# Tuning a nanobody against a carp pyrin domain-containing protein

The target is a pyrin domain-containing protein from Cyprinus carpio.

Target sequence: MAYVSEQHLAALDDLDTDKLKRFKWRLKNHYCLSSAALEKADAPDTVDLMMKRFGPEEAVKISVEILRKMNQNHVAEQLEDKHKQTGNRLMLKLSL

Starting nanobody, numbered sequentially along the chain: EVQLVESGGGLVQAGGSLRLSCVASGIISESNYLAWYRQPPGNERDWVATISLGIPEYADSVKGRFTVSRDNAKNTLYLQMNSLEPEDTATYYCWDKNRRIWGQGTLVTVSS

Folding the sequences together gives this model.
Amino acid sequence: MAYVSEQHLAALDDLDTDKLKRFKWRLKNHYCLSSAALEKADAPDTVDLMMKRFGPEEAVKISVEILRKMNQNHVAEQLEDKHKQTGNRLMLKLSL
Amino acid sequence: EVQLVESGGGLVQAGGSLRLSCVASGIISESNYLAWYRQPPGNERDWVATISLGIPEYADSVKGRFTVSRDNAKNTLYLQMNSLEPEDTATYYCWDKNRRIWGQGTLVTVSS
């Protein structure tokens, strides 16, 4: 949980204030995360709200989708790749 | 078509315990991403706990009080809920990400 949240935060920290505002708009309008707290949320607050609502796997998936829709493809790819690497390490541990 | 059926909900006093069950009508495997969500009255459905590849994860609000587990031989997901608080009052749903199916829910009411 903490490791996934840090990867997720790193992706949102790459967004400037305007891009984060646009990211939150898509959360509200396309994923129905409607909260007064979201309107004033910074990047860590946004990660926390998404984790509470969606859980760790879905929160990352949704962020990757939004980032791609915003043409933040490098950030989206980095987040998706790091998330897959975490899952692969867990799979490797279980097979050892 | 696989179905998920939750059971075990009810009325309990604060500080009490309940164990929820979610029985799948089809086979579930360790690679299935299974989760519990809850929807308090008048609120949105929020994540509670997940188990995948034998590894559980918990929302901060339930850590140390709730335990998710599974019995693959019975195709059943469990949620052991201890030290219940009135804020835990909600309809609890199980979810299978791989099949994208929800159960119908079981109501838990925690009275003070």

Every structure and outcome here is a computed prediction, not a laboratory measurement.

## Round 1: Y33L/K97F

The binder's Tyr33, in CDR1, packs on target Glu57, and its Lys97, in CDR3, forms salt bridges with target Glu57 and Glu58. Is Y33L/K97F likely to strengthen binding?

No, it probably weakens it, and the starting design remains the parent. The complex cannot be modelled with confidence, so neither mutation can be singled out.

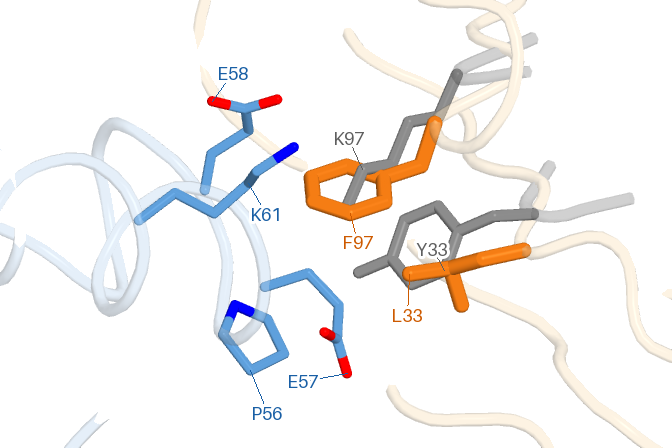
Y33L/K97F near target Pro56, Glu57, Glu58 and Lys61, with old side chains in gray, new ones in orange and target residues in blue. These views use one predicted model apiece and draw its polar contacts as dashes; the description keeps to bonds found in a majority of the models.

## Round 2: I55V/Y58V

In the binder's CDR2, Ile55 rests on target Leu90, while Tyr58 has no consistent partner. Would you expect I55V/Y58V to be enhancing, neutral or detrimental?

Neutral, by prediction, so the parent stays. Val55 packs on target Leu94 instead, and Val58 remains free of steady contacts. One hydrophobic contact seems to substitute for another along this helix.

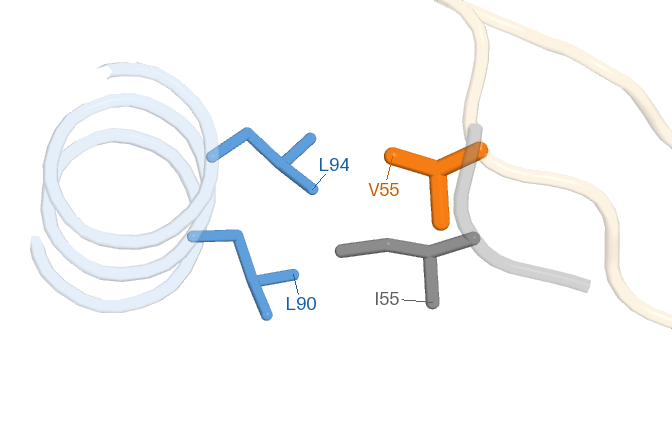
I55V with target Leu90 and Leu94.

## Round 3: E57D

The binder has its own Glu57, in CDR2, which hydrogen-bonds to the backbone of target Met1. Does E57D give better predicted affinity than the parent has?

No, poorer, and it is dropped. No reliable binding mode emerges. Aspartate keeps the charge but is a carbon shorter, perhaps too short to reach that backbone.

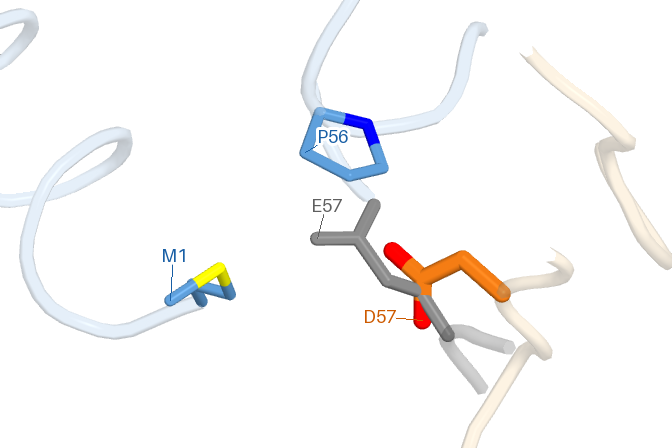
E57D with target Met1 and Pro56.

## Round 4: Y33H

Y33H puts a smaller, more polar ring where the binder's Tyr33 lies against target Glu57. Is binding likely to strengthen?

No, it probably weakens, and the parent stands. The binder's placement becomes uncertain. Histidine may offer a poorer nonpolar surface for the glutamate's carbon chain.

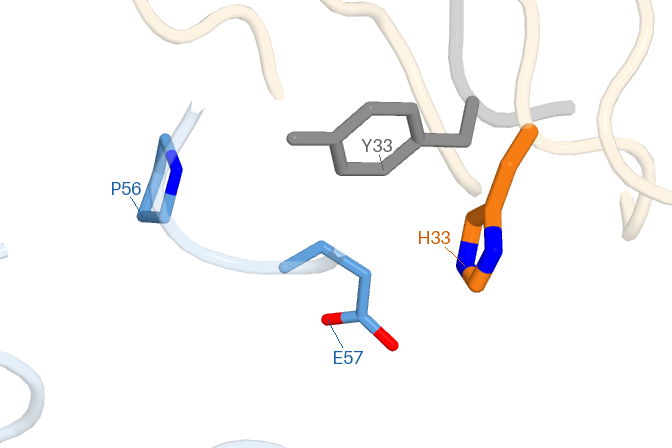
Y33H with target Pro56 and Glu57.

## Round 5: E57F

E57F exchanges the binder glutamate that bonds to target Met1 for an aromatic ring. How would you classify its predicted effect?

Detrimental, so it is discarded. The model settles on no convincing arrangement. Phenylalanine's side chain cannot make the hydrogen bond, which may explain the loss.

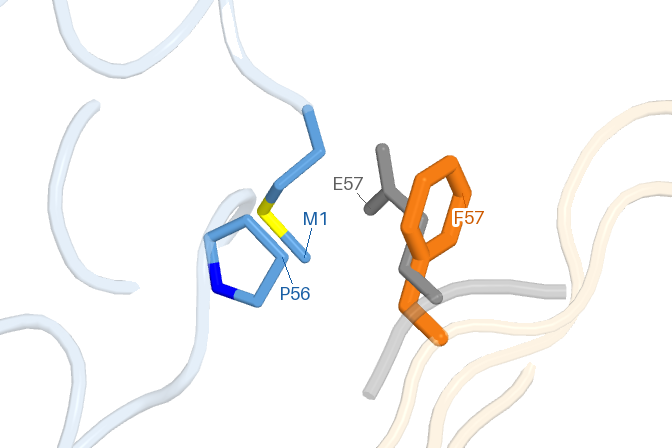
E57F with target Met1 and Pro56.

## Round 6: K97V

K97V removes the binder lysine that pairs with target Glu57 and Glu58. Does it beat the parent in predicted affinity?

Yes, and it becomes the parent. Val97 packs on target Glu57, and binder Arg100 gains salt bridges with target Glu58 and Glu65. Meanwhile binder Leu53 loses target Leu94, and the Glu57 residues of the two chains draw close despite their like charges. Compact valine may let CDR3 settle so that arginine takes over the charge pairing.

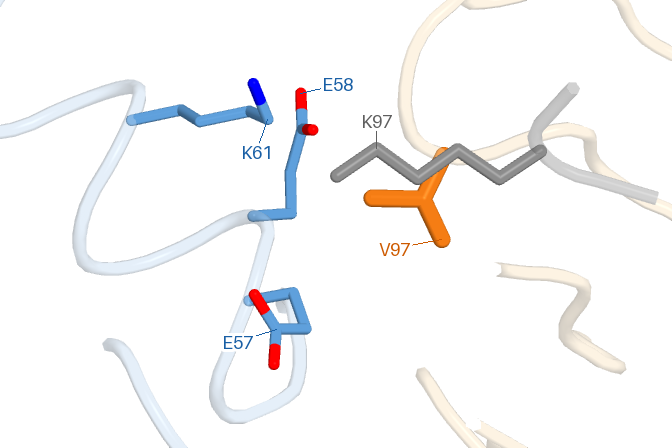
K97V with target Glu57, Glu58 and Lys61.

## Round 7: Y33E

Y33E places an acid where binder Tyr33 packs on target Glu57. Is stronger binding likely?

No, the prediction is far weaker, and Tyr33 stays. There is no trustworthy structure to inspect, but repulsion between neighboring carboxylates is a plausible cause.

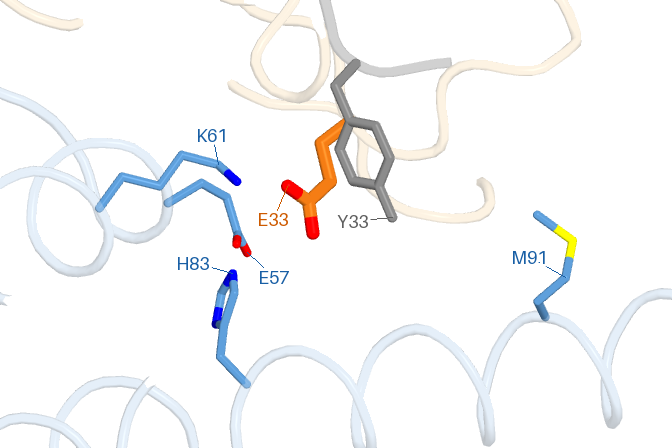
Y33E with target Glu57, Lys61, His83 and Met91.

## Round 8: W95F

In the parent, Trp95 of CDR3 only grazes target Glu58. Should we expect W95F to enhance affinity, leave it alone or harm it?

Enhance it, according to the model, so Phe95 is carried forward. It packs on target Glu58, and the close approach between the two Glu57 residues disappears. The smaller ring apparently fits better against this helix.

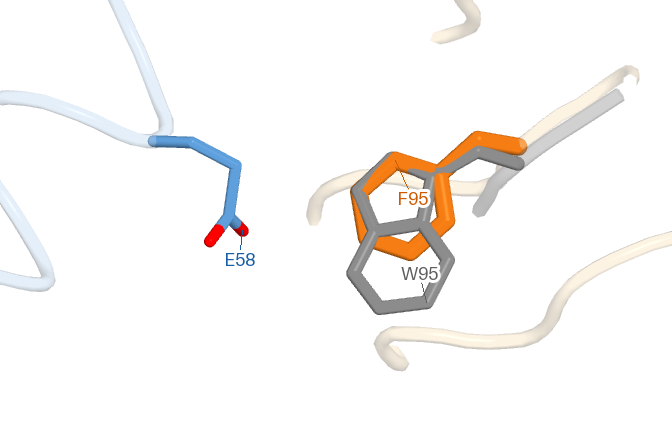
W95F with target Glu58.

## Round 9: L53F

Binder Leu53, in CDR2, sits against target Leu90 and Met91. Does L53F improve on the parent's predicted affinity?

No, they are about equal, and leucine stays. Phe53 touches target Gly87, Met91 and Leu94. The ring changes the contacts without evident benefit, suggesting a tolerant position.

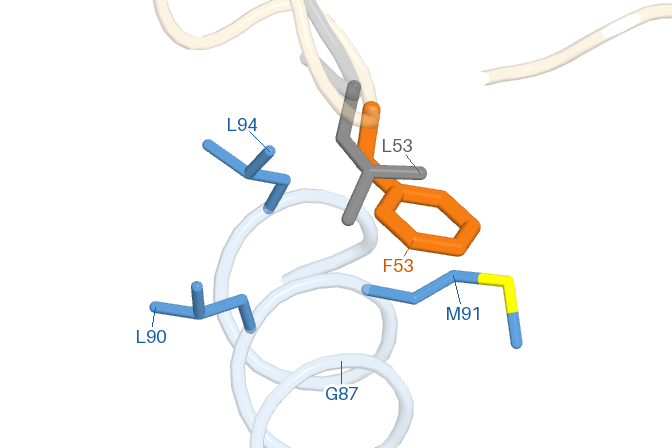
L53F with target Gly87, Leu90, Met91 and Leu94.

## Round 10: E57Q/N98E

Binder Glu57 bonds to the backbone of target Met1 and packs on Met1 and Pro56. Binder Asn98, in CDR3, just brushes target Lys61. Is E57Q/N98E likely to strengthen binding?

Yes, likely, and both mutations enter the parent. Gln57 keeps the same contacts, and Glu98 still only skims target Lys61, so contacts do not explain the gain. Glutamine preserves reach while shedding a charge near an acidic surface, and Glu98 might attract the lysine from a distance, but neither is tested alone.

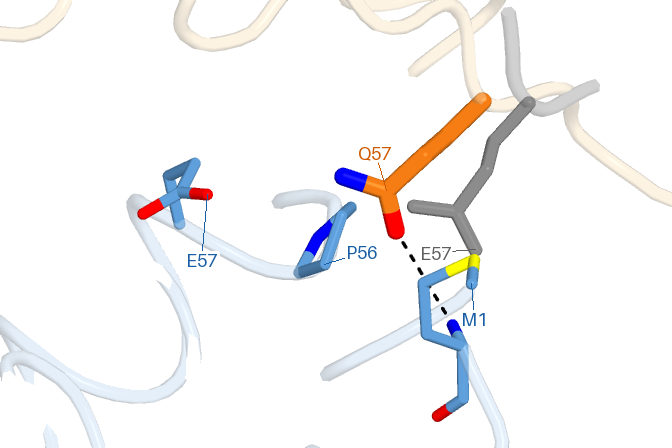
E57Q with target Met1, Pro56 and Glu57.

## Round 11: S52K/L53N

In CDR2, binder Ser52 hydrogen-bonds to target Glu57, and Leu53 now packs on target Gly87 and Met91. Is S52K/L53N predicted to be enhancing, neutral or detrimental?

Strongly detrimental, and the parent is retained. Lys52 packs on target Glu57 and forms a salt bridge with it, while Asn53 keeps only Met91. A new salt bridge evidently guarantees nothing, though this pair alone cannot tell us which mutation costs more.

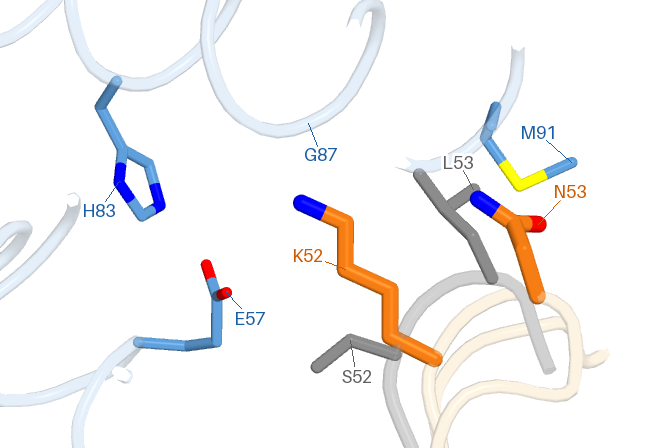
S52K/L53N with target Glu57, His83, Gly87 and Met91.

## Round 12: L53N

Now L53N alone replaces the binder leucine lying on target Gly87 and Met91. Is predicted affinity better than the parent's?

No, about equal, so the parent is unchanged. Asn53 packs on target Met91, and binder Val97 picks up target Glu58. This points to S52K as the main cost in round 11, perhaps because lysine is too long for serine's place.

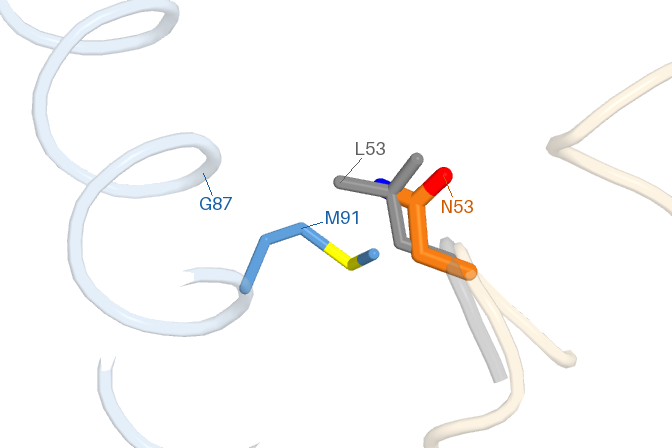
L53N with target Gly87 and Met91.

## Round 13: S52N/F95L

Binder Ser52 bonds to target Glu57, and Phe95 packs on target Glu58. Is S52N/F95L likely to tighten binding?

No, it probably weakens it greatly, and both are dropped. Asn52 keeps the hydrogen bond, but Leu95 hardly reaches target Glu58. Crowding at 52, lost ring packing at 95, or both could be responsible.

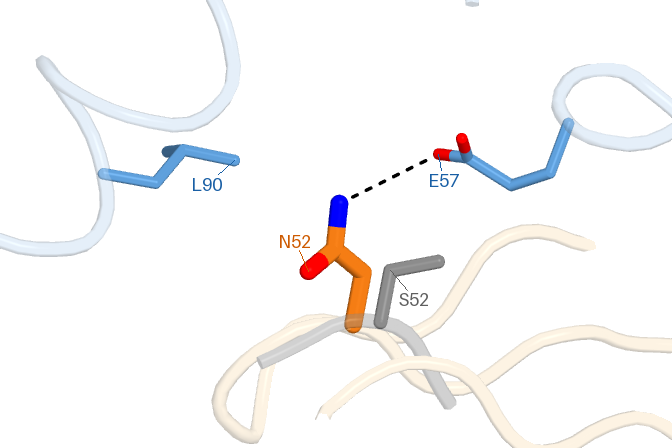
S52N with target Glu57 and Leu90.

## Round 14: L53T/F95I

L53T/F95I puts beta-branched side chains where binder Leu53 meets target Gly87 and Met91, and Phe95 meets target Glu58. Which way would you expect affinity to go?

Sharply down, in the prediction, and the parent holds. Thr53 makes only glancing contact with target Met91 and Leu94, and Ile95 has no steady partner. Since position 53 tolerates other changes, losing the ring is the likelier cause, though it is not isolated.

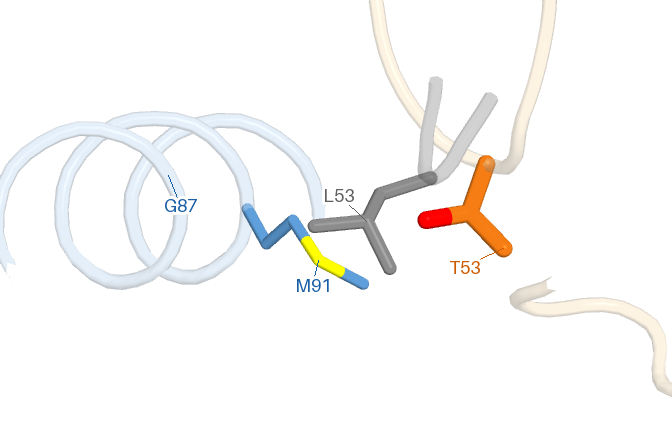
L53T with target Gly87 and Met91.

## Round 15: F95R/R100W

Binder Phe95 packs on target Glu58, while Arg100, also in CDR3, forms salt bridges with target Glu58 and Glu65 and lies near the like-charged Lys61. Does F95R/R100W give better predicted affinity?

No, far poorer, so it is set aside. Arg95 packs and pairs with target Glu58, Trp100 lies on target Lys61, Ile62 and Glu65, and binder Tyr37 gains a hydrogen bond to Glu58. These contacts apparently cannot replace the ring at 95 and the arginine at 100, whose separate costs remain unknown.

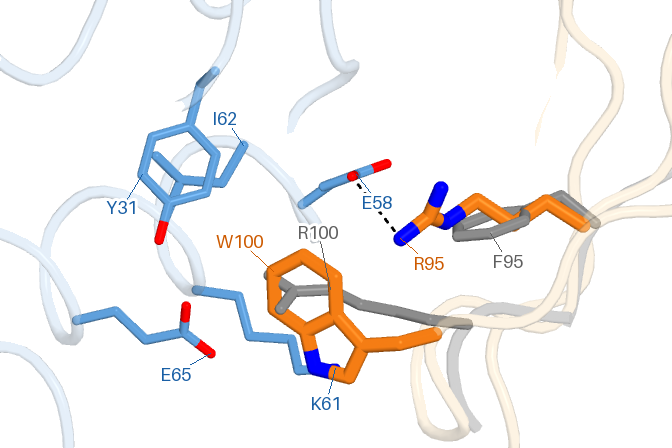
F95R/R100W with target Tyr31, Glu58, Lys61, Ile62 and Glu65.

## Round 16: Y33V/L53N

Binder Tyr33 packs on target Glu57, and Leu53 on target Gly87 and Met91. Is Y33V/L53N likely to strengthen binding?

Yes, likely, and both are kept. Val33 still packs on target Glu57, and Asn53 on Met91. Because L53N alone is about neutral on this parent, Y33V probably supplies the gain. A compact nonpolar group may suit this spot better than histidine or glutamate. Leucine fares poorly in round 1, but alongside K97F and on a different parent.

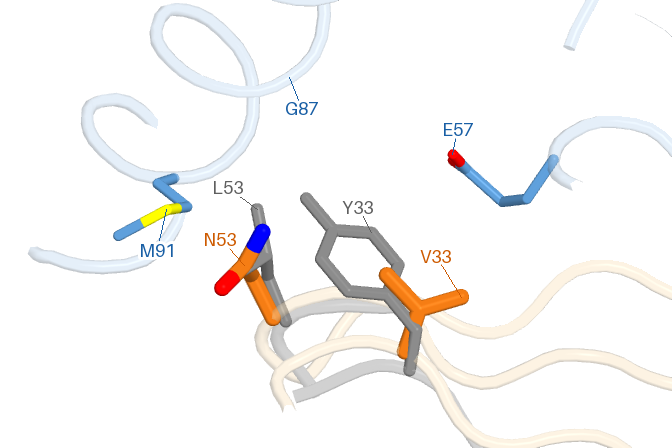
Y33V/L53N with target Glu57, Gly87 and Met91.

## What this target wants

The best design carries Y33V/L53N/E57Q/W95F/K97V/N98E. It is predicted to bind far better than the start, with a confidently modelled interface.

Its sequence: EVQLVESGGGLVQAGGSLRLSCVASGIISESNVLAWYRQPPGNERDWVATISNGIPQYADSVKGRFTVSRDNAKNTLYLQMNSLEPEDTATYYCFDVERRIWGQGTLVTVSS

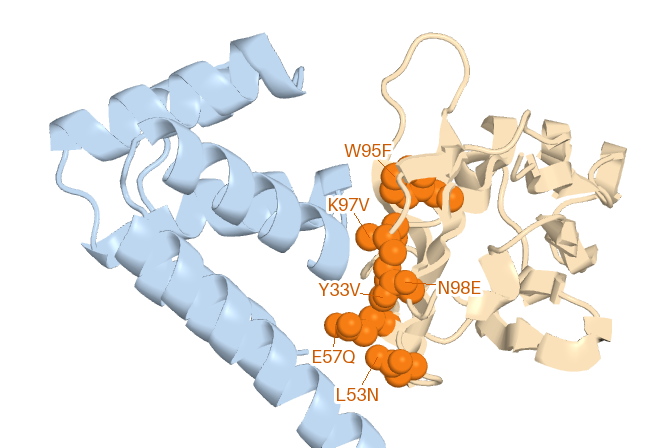
The whole final complex, with the target in pale blue, the binder in pale orange and side chains that differ from the start as orange spheres.

In the models, the binder's framework, never mutated here, holds target residues 52 to 56. Trp47 makes backbone hydrogen bonds with target Lys52 and Arg53 and packs on Phe54, Gly55 and Pro56. Binder Tyr37 bonds to the backbone of target Phe54, while binder Glu44 packs on target Arg53 and Asp46 forms a salt bridge with it.

Against target Glu57 and Glu58, the predictions favor close nonpolar packing from binder Val33, Val97 and Phe95. They also favor keeping small Ser52 to hydrogen-bond with target Glu57, and Arg100 to pair with target Glu58 and Glu65. Binder position 57 appears to need glutamine's or glutamate's reach toward target Met1. Binder positions 53 and 55, facing target Leu90, Met91 and Leu94, are more forgiving.

The predictions disfavor histidine or glutamate at binder position 33, and aspartate or phenylalanine at 57. Every design that enlarges Ser52 or removes the ring at 95 also fares much worse, though always with a second mutation. Even on this acidic patch, they favor a good fit over an added positive charge.